# Mutating a minibinder against a Lokiarchaeota SH3 domain protein

The target was an SH3 domain-containing protein from a Candidatus Lokiarchaeota archaeon.

Target sequence: MKDKVKVIKSHHSEVLIPFQAEKGEIVSGKERPTQWEGWLYCKNKVGIYGWVPKTYVNPIKDSLEKYQFIRPYNSYEITISKGELVKIKEIESGWAVIENESRKIGWIPLDNLDIDE

Starting minibinder: QIERKARPGQTYLVPAELGLLGEDEFPPEDEVERLMERFMREHPEEYYAYLEEHGFPEAAERHRRWMAEQ

This is the structural model for those sequences.
């Protein structure tokens, strides 16, 4: 969708230690299926623990709880105000990646966006 | 908002040098949170030094400010 959508609820976050990974990077990860379907809890080489969408990685067949990134990932959550217009870049299990008018990109809860009518 | 839901920005740096978790240890997120909150409370200056050393000086300053407000 190239149409912009309106932010209907402000989101404030200070993500000072983002979980970052490059395409091809291998991390340890664990599924928490009873509470957080669609996300893995992962640990990268730097020692940062954080949440990663399952669609960003493939499991490594012969390695337990190892996953390889198939695209770059940054866990940064964007601070944004109600009433702003944003572009949705993708949607992952209750969250969206958006781009604001200043071309900053980050995660925001899907419920904070007017995407259903 | 649902408390303890997966959040992309909910992260923790646990440096291997601290010996708090082994390289193959992978506890649940809430256990990591409790471990790091206790470490920050008991050894704040050591934790701030690790944050700065690993390239997160703003996180160290934010935590210093938070601790001063308690």
């Amino acid at each position: 969708m190239k149409d912009k959508v309106k932010v209907i609820k402000s989101h404030h976050s200070e993500v000072l230690i983002p979980f970052q990974a490059e395409k091809g990077e291998i991390v340890s990860g664990k599924e928490r299926p009873t509470q957080w379907e669609g996300w893995l809890y992962c640990k990268n080489k730097v020692g940062i623990y954080g949440w990663v969408p399952k669609t960003y990685v493939n499991p490594i067949k012969d390695s337990l709880e190892k996953y390889q990134f198939i695209r770059p990932y940054n866990s940064y959550e964007i601070t944004i105000s109600k009433g702003e217009l944003v572009k949705i870049k993708e949607i992952e299990s209750g969250w969206a990646v958006i781009e604001n008018e200043s071309r900053k990109i980050g995660w925001i809860p899907l419920d904070n966006l007017d995407i259903d009518e | 908002q649902i408390e303890r839901k997966a959040r992309p920005g909910q992260t923790y740096l646990v440096p291997a040098e601290l010996g708090l978790l082994g390289e193959d240890e992978f506890p649940p997120e809430d256990e990591v949170e409790r471990l790091m909150e206790r470490f920050m409370r008991e050894h704040p200056e050591e934790y701030y030094a690790y944050l700065e050393e690993h390239g997160f000086p703003e996180a160290a300053e934010r935590h210093r400010r938070w601790m001063a407000e308690q």

Every structure and binding outcome described here was computed, and none was measured in an experiment.

1. A59I and R62K altered the third helix of the starting binder, which served as the template (the best design so far). Ala59 had rested on target Leu16 and Ile17, while Arg62 touched Leu16 and formed a salt bridge with Glu14. Grafting both onto the template loosened its predicted grip. Ile59 kept only Ile17, and Lys62 only Leu16. The missing salt bridge or the bulkier isoleucine could have been responsible.

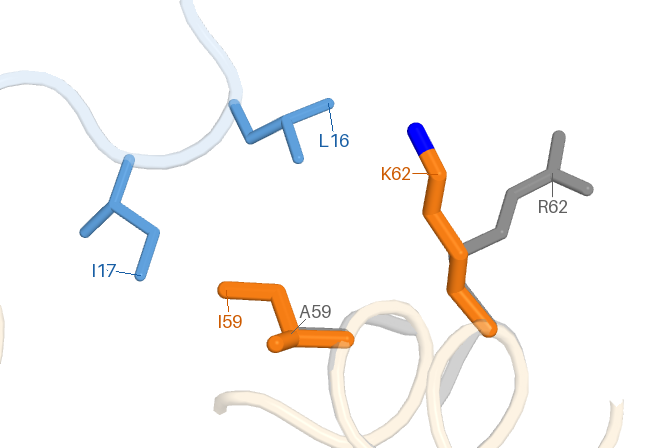
A59I and R62K near target Leu16 and Ile17, with the old binder laid onto the new pose; old side chains are gray, new ones orange and target residues blue. Throughout, dashed lines are the polar contacts of just the one model drawn; the text counts only contacts that most of the models share.

2. L13S and F26A shrank two hydrophobic loop residues. Leu13 had touched target Ile48, and Phe26 had covered a strand surface including Lys30, Tyr41, Lys43 and Tyr49. The prediction for this pair was strongly unfavorable. The model could not place the binder reliably, perhaps because too much nonpolar surface disappeared at once.

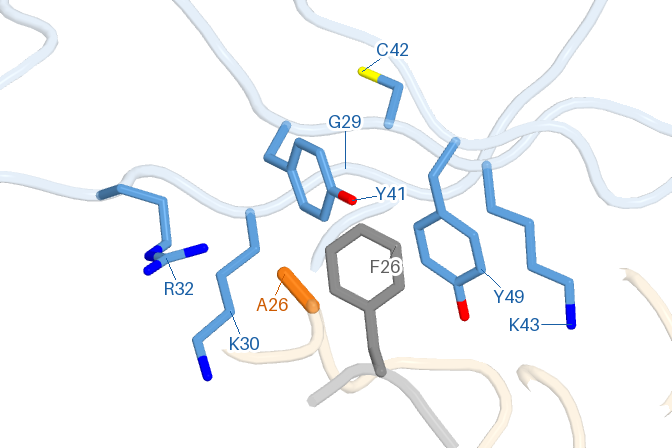
F26A with target residues including Lys30, Tyr41, Lys43 and Tyr49.

3. P8H replaced a loop proline that sat against target Trp39, Trp95 and Trp107, with its backbone hydrogen-bonded to Ser75. In this variant, predicted recognition of the target was far poorer than in the template. No dependable binding mode emerged. Proline's compact, rigid ring probably fitted among the tryptophans in a way that the larger, more polar histidine could not.

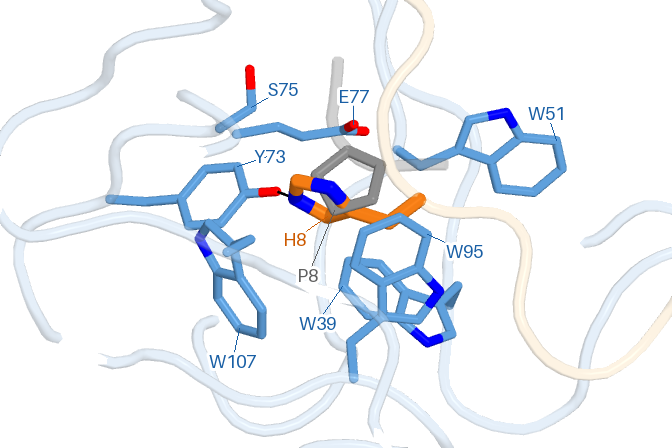
P8H among target Trp39, Ser75, Trp95 and Trp107.

4. I2P changed a residue near the binder's N-terminus that had no lasting contact with the target. The computed binding call was essentially unchanged. Pro2 also stayed clear, so stiffening this end of the chain apparently mattered little.

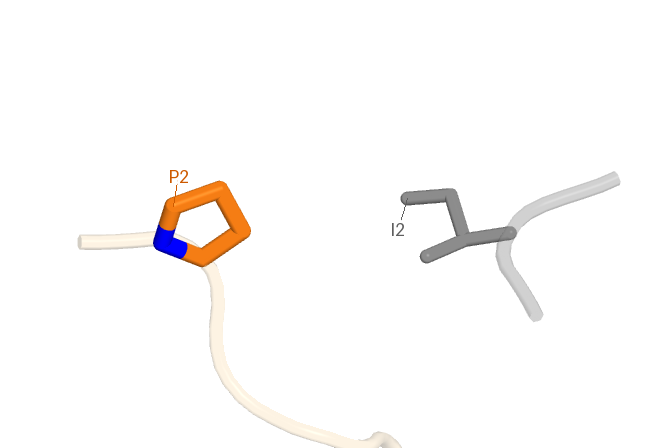
I2P, with the old binder laid onto the new pose and no target residue close enough to draw.

5. F26R put a positive charge in place of the ring spanning target Lys30, Tyr41, Lys43 and Tyr49. With this mutation, the complex was predicted to form about as readily. Arg26 retained only Tyr49, which binder Pro27 now touched too, and binder Arg7 added packing against target Glu77. Phenylalanine's broad footprint was apparently dispensable, perhaps because these gains compensated.

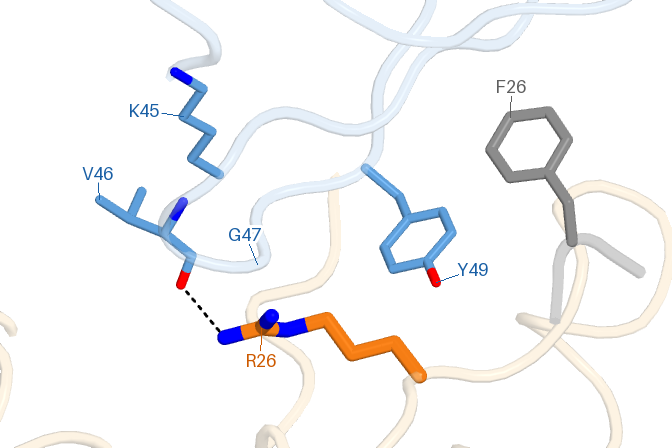
F26R near target Lys45, Val46, Gly47 and Tyr49, with the old binder laid onto the new pose.

6. R4Y and G9D both fell in the N-terminal loop. Arg4 had only grazed target Trp36, whereas Gly9 made backbone hydrogen bonds to Ser75 and Glu77. Swapped into the template, they impaired predicted binding. Tyr4 gained contacts with target Arg32, Pro33 and Trp51. Asp9 hydrogen-bonded to target Ser13, but lost the Ser75 bond and brought its negative charge close to Glu77. That repulsion was a plausible cause, though G9D was not tested alone.

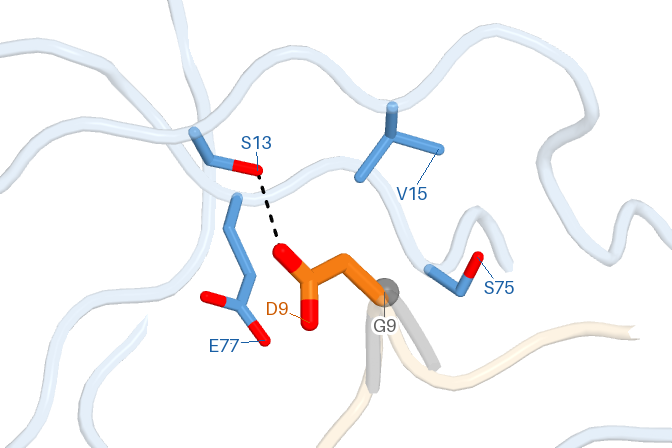
G9D beside target Ser13, Val15, Ser75 and Glu77.

7. L13F and L51K replaced a loop leucine touching target Ile48 and a second-helix leucine touching Ile17. Grafting them in weakened the modelled hold on the target. Phe13 reached further, adding target Ile17 and Gly47, while Lys51 left the interface. The larger ring may not have made up for losing a leucine beside nonpolar Ile17.

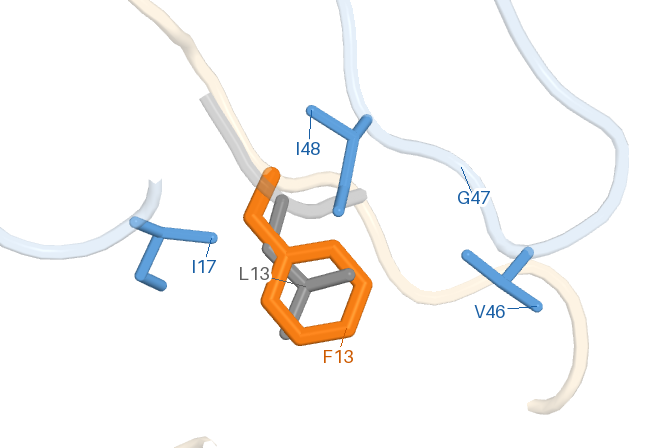
L13F with target Ile17, Val46, Gly47 and Ile48.

8. T11L and E29Y removed two polar side chains. Loop residue Thr11 had hydrogen-bonded to the backbone of target Ile17 and touched Ile48, and Glu29, in the first helix, had leaned on Tyr41 and Trp51. The combination was predicted to be unfavorable. Leu11 bonded to Ile17 through its own backbone, and Tyr29 added target Tyr49. However, the binder shifted, and its Tyr12 and Val14 lost their backbone pairing with target Tyr49 and Gly47. The added bulk probably disturbed this strand-like alignment.

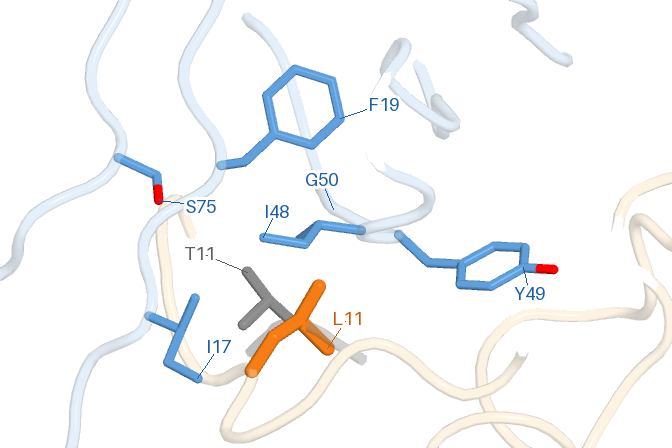
T11L with target Ile17, Phe19, Ile48 and Tyr49.

9. E23K and R62P changed a loop residue whose backbone bonded to target Lys43, and the arginine that contacted Glu14 and Leu16. This variant's computed recognition of the target fell below the template's. Lys23 merely brushed Lys43, Pro62 made no stable contact, and binder Phe56 lost target Ile48. Likely costs included the missing salt bridge, a proline within a helix, and a new positive charge near a target lysine.

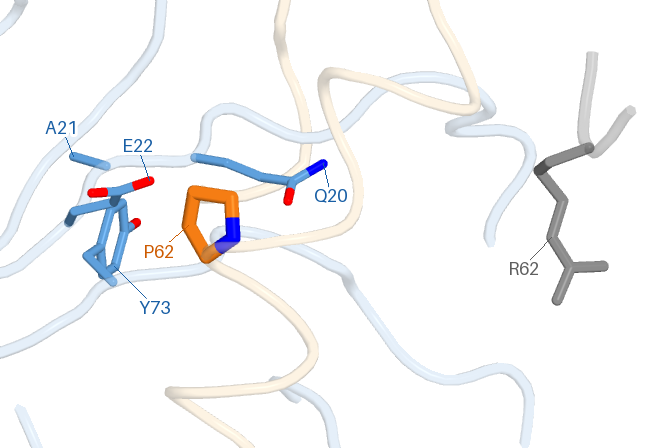
R62P with target Gln20, Ala21, Glu22 and Tyr73, the old binder laid onto the new pose.

10. E58R reversed the charge of a third-helix residue that hardly reached target Leu16. Predicted binding came out about level with the template. Arg58 now lay against Leu16 but formed no salt bridge, and this peripheral contact seemed to add little.

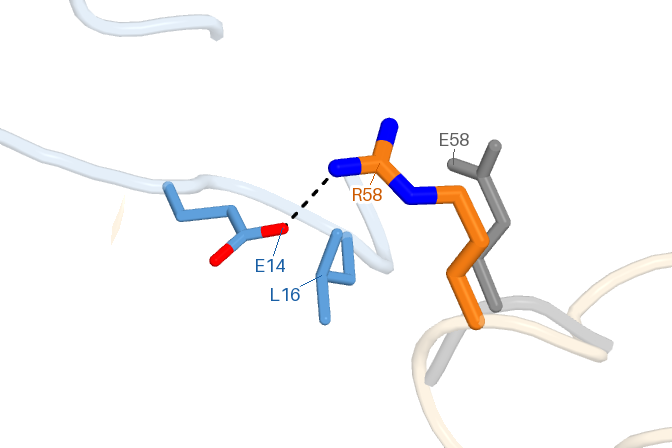
E58R near target Glu14 and Leu16.

11. A6P and V32S changed a loop alanine nestled against target Trp36, Trp39 and Trp51, and a first-helix valine touching Tyr49. With both mutations, the complex was predicted to form much more readily, and this variant became the template. Pro6 kept the tryptophan contacts and the backbone hydrogen bond to target Trp95, while Ser32 hydrogen-bonded to target Tyr41. Proline may have held the loop in its bound shape, consistent with the usual preference of SH3 domains for proline-rich segments. The serine's new bond could also have contributed, so neither earned sole credit.

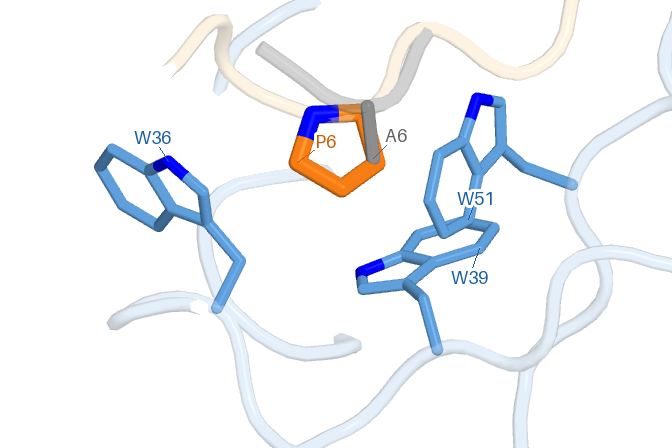
A6P against target Trp36, Trp39 and Trp51.

12. K5P placed another proline in that loop, where Lys5 had touched target Trp36. Swapped into the new template, it did not appreciably alter predicted binding. Pro5 touched the same tryptophan, suggesting that either side chain could supply this contact.

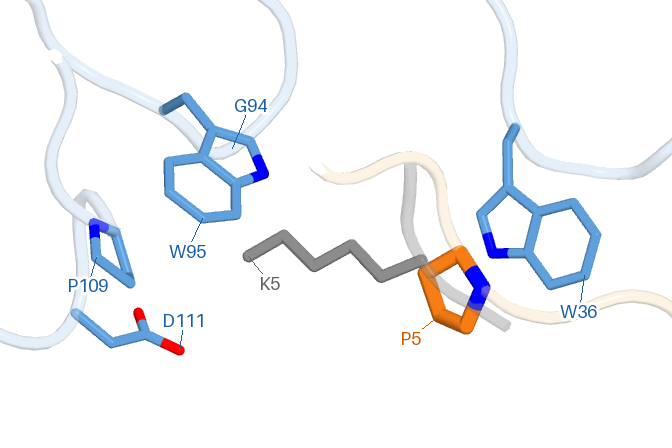
K5P near target Trp36, Gly94, Trp95 and Pro109.

13. F26I put a branched aliphatic residue in place of the ring lying across target Lys30, Tyr41, Lys43 and Tyr49. Grafting it onto the template improved the predicted grip, and it was carried forward. Ile26 kept most of that footprint and gained a backbone hydrogen bond to target Arg32. Nearby, binder Asp24 formed a hydrogen bond with target Ser28 and a salt bridge with Lys66. Since arginine had earlier matched phenylalanine with much less packing, the benefit may have come from how the surrounding loop settled.

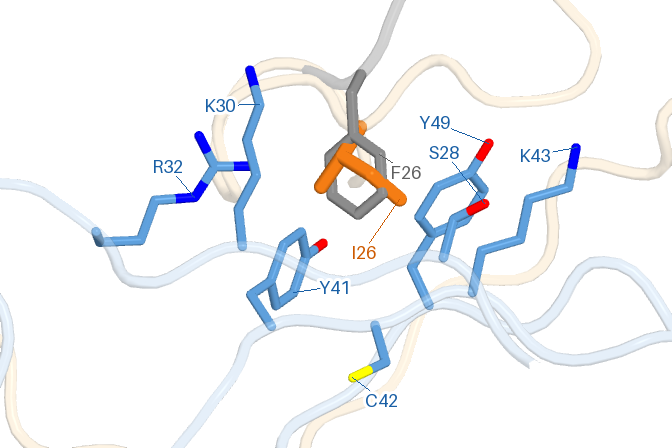
F26I with target Ser28, Lys30, Arg32, Tyr41, Lys43 and Tyr49.

14. M40Q made a first-helix position more polar, where methionine had not engaged the target. The prediction showed no real effect. Gln40 likewise stayed outside the interface, which probably explained the tolerance.

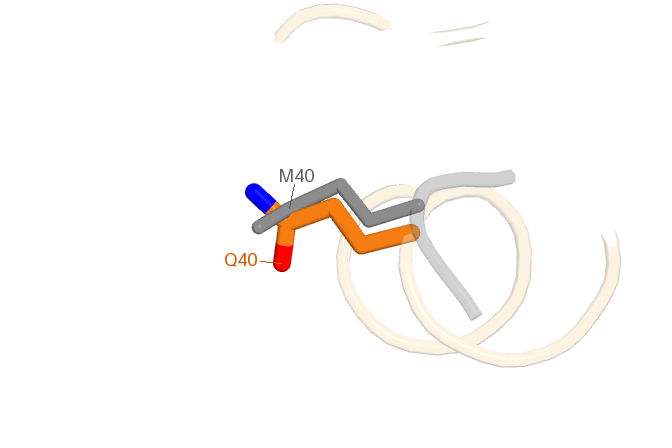
M40Q, with no target residue near enough to be shown.

15. L51K and E58D changed the leucine on target Ile17 and the glutamate that skimmed Leu16. In this variant, modelled recognition was poorer than in the template. Lys51 still touched Ile17, but Asp58 made no lasting contact, binder Ala59 lost target Leu16 and Ile17, and binder Phe56 lost Ile48. Lysine may have suited this nonpolar patch badly, or aspartate, a weak helix former, may have unsettled the third helix.

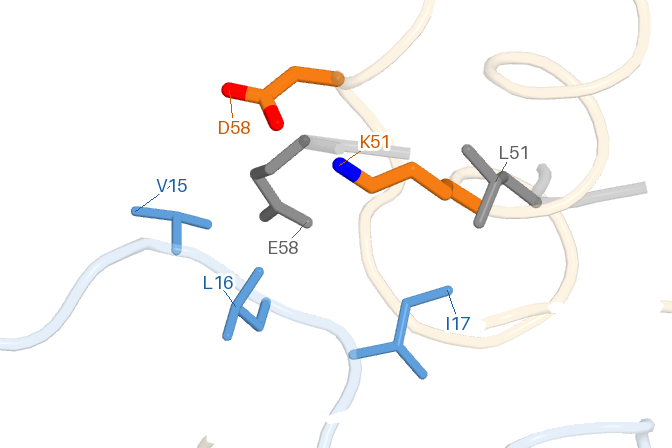
L51K and E58D near target Val15, Leu16 and Ile17.

16. E45D and E52L replaced two second-helix glutamates, neither in steady contact with the target. The computed binding call was an improvement, making this variant the template. Neither Asp45 nor Leu52 engaged the target, so the contacts did not explain the gain.

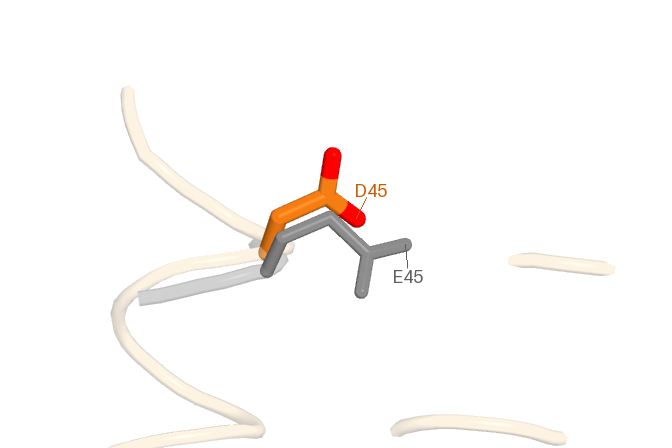
E45D, with no target residue within drawing distance.

17. K5P was tried again on the updated template, where Lys5 still rested on target Trp36. The complex was expected to form about as readily as before. Pro5 once more preserved the contact, with no evident benefit from its rigidity, and the lysine stayed.

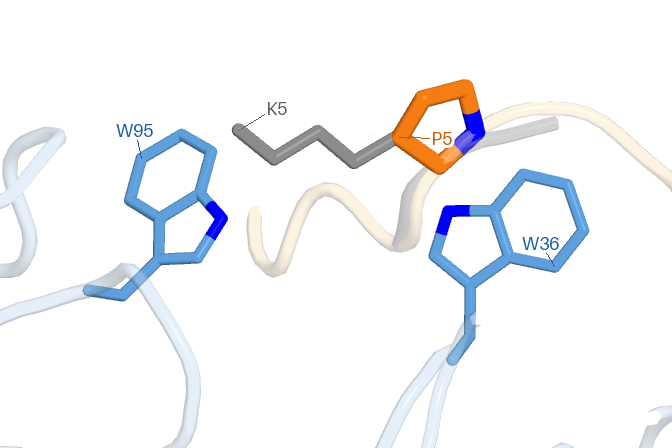
K5P beside target Trp36 and Trp95.

The best design was variant 16, which carried A6P, F26I, V32S, E45D and E52L. It was predicted to bind far better than the starting binder, with a confidently modelled interface.

Final sequence: QIERKPRPGQTYLVPAELGLLGEDEIPPEDESERLMERFMREHPDEYYAYLLEHGFPEAAERHRRWMAEQ

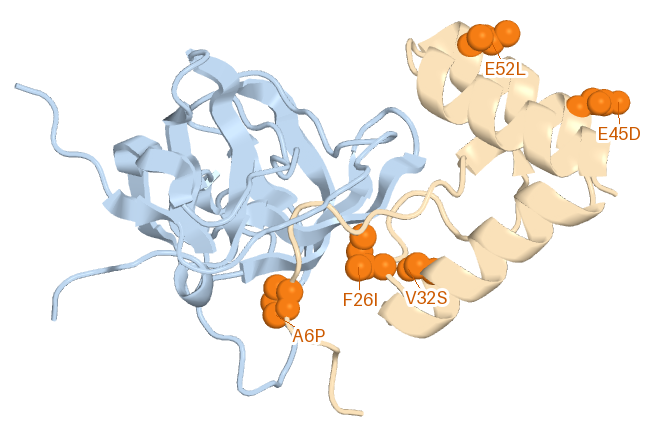
The whole final complex, with the target pale blue, the binder pale orange and side chains that differ from the start as orange spheres.

The predictions favored, above all, compact, rigid residues against the target's tryptophans. Binder Pro8 had the clearest individual support, and Pro6 arrived in the largest gain, together with Ser32 and its hydrogen bond to target Tyr41. Binder Arg7 supplied a positive charge for target Glu77, while Gly9, Thr11, Tyr12 and Val14 secured the loop through hydrogen bonds to the target's backbone.

On the target's Tyr41 and Tyr49 surface, the models preferred isoleucine at binder position 26, with acidic Asp24 reaching target Lys66. The nonpolar patch of target Leu16, Ile17 and Ile48 was best served by keeping the binder's hydrophobic Leu51, Phe56 and small Ala59, with Arg62 alongside to pair with target Glu14.

The predictions argued most directly against histidine at binder position 8. With less certainty, since these mutations came in pairs, they disfavored an acid at 9, added bulk at 11 and 29, lysine at 51, replacing Arg62, and shrinking positions 13 and 26 together.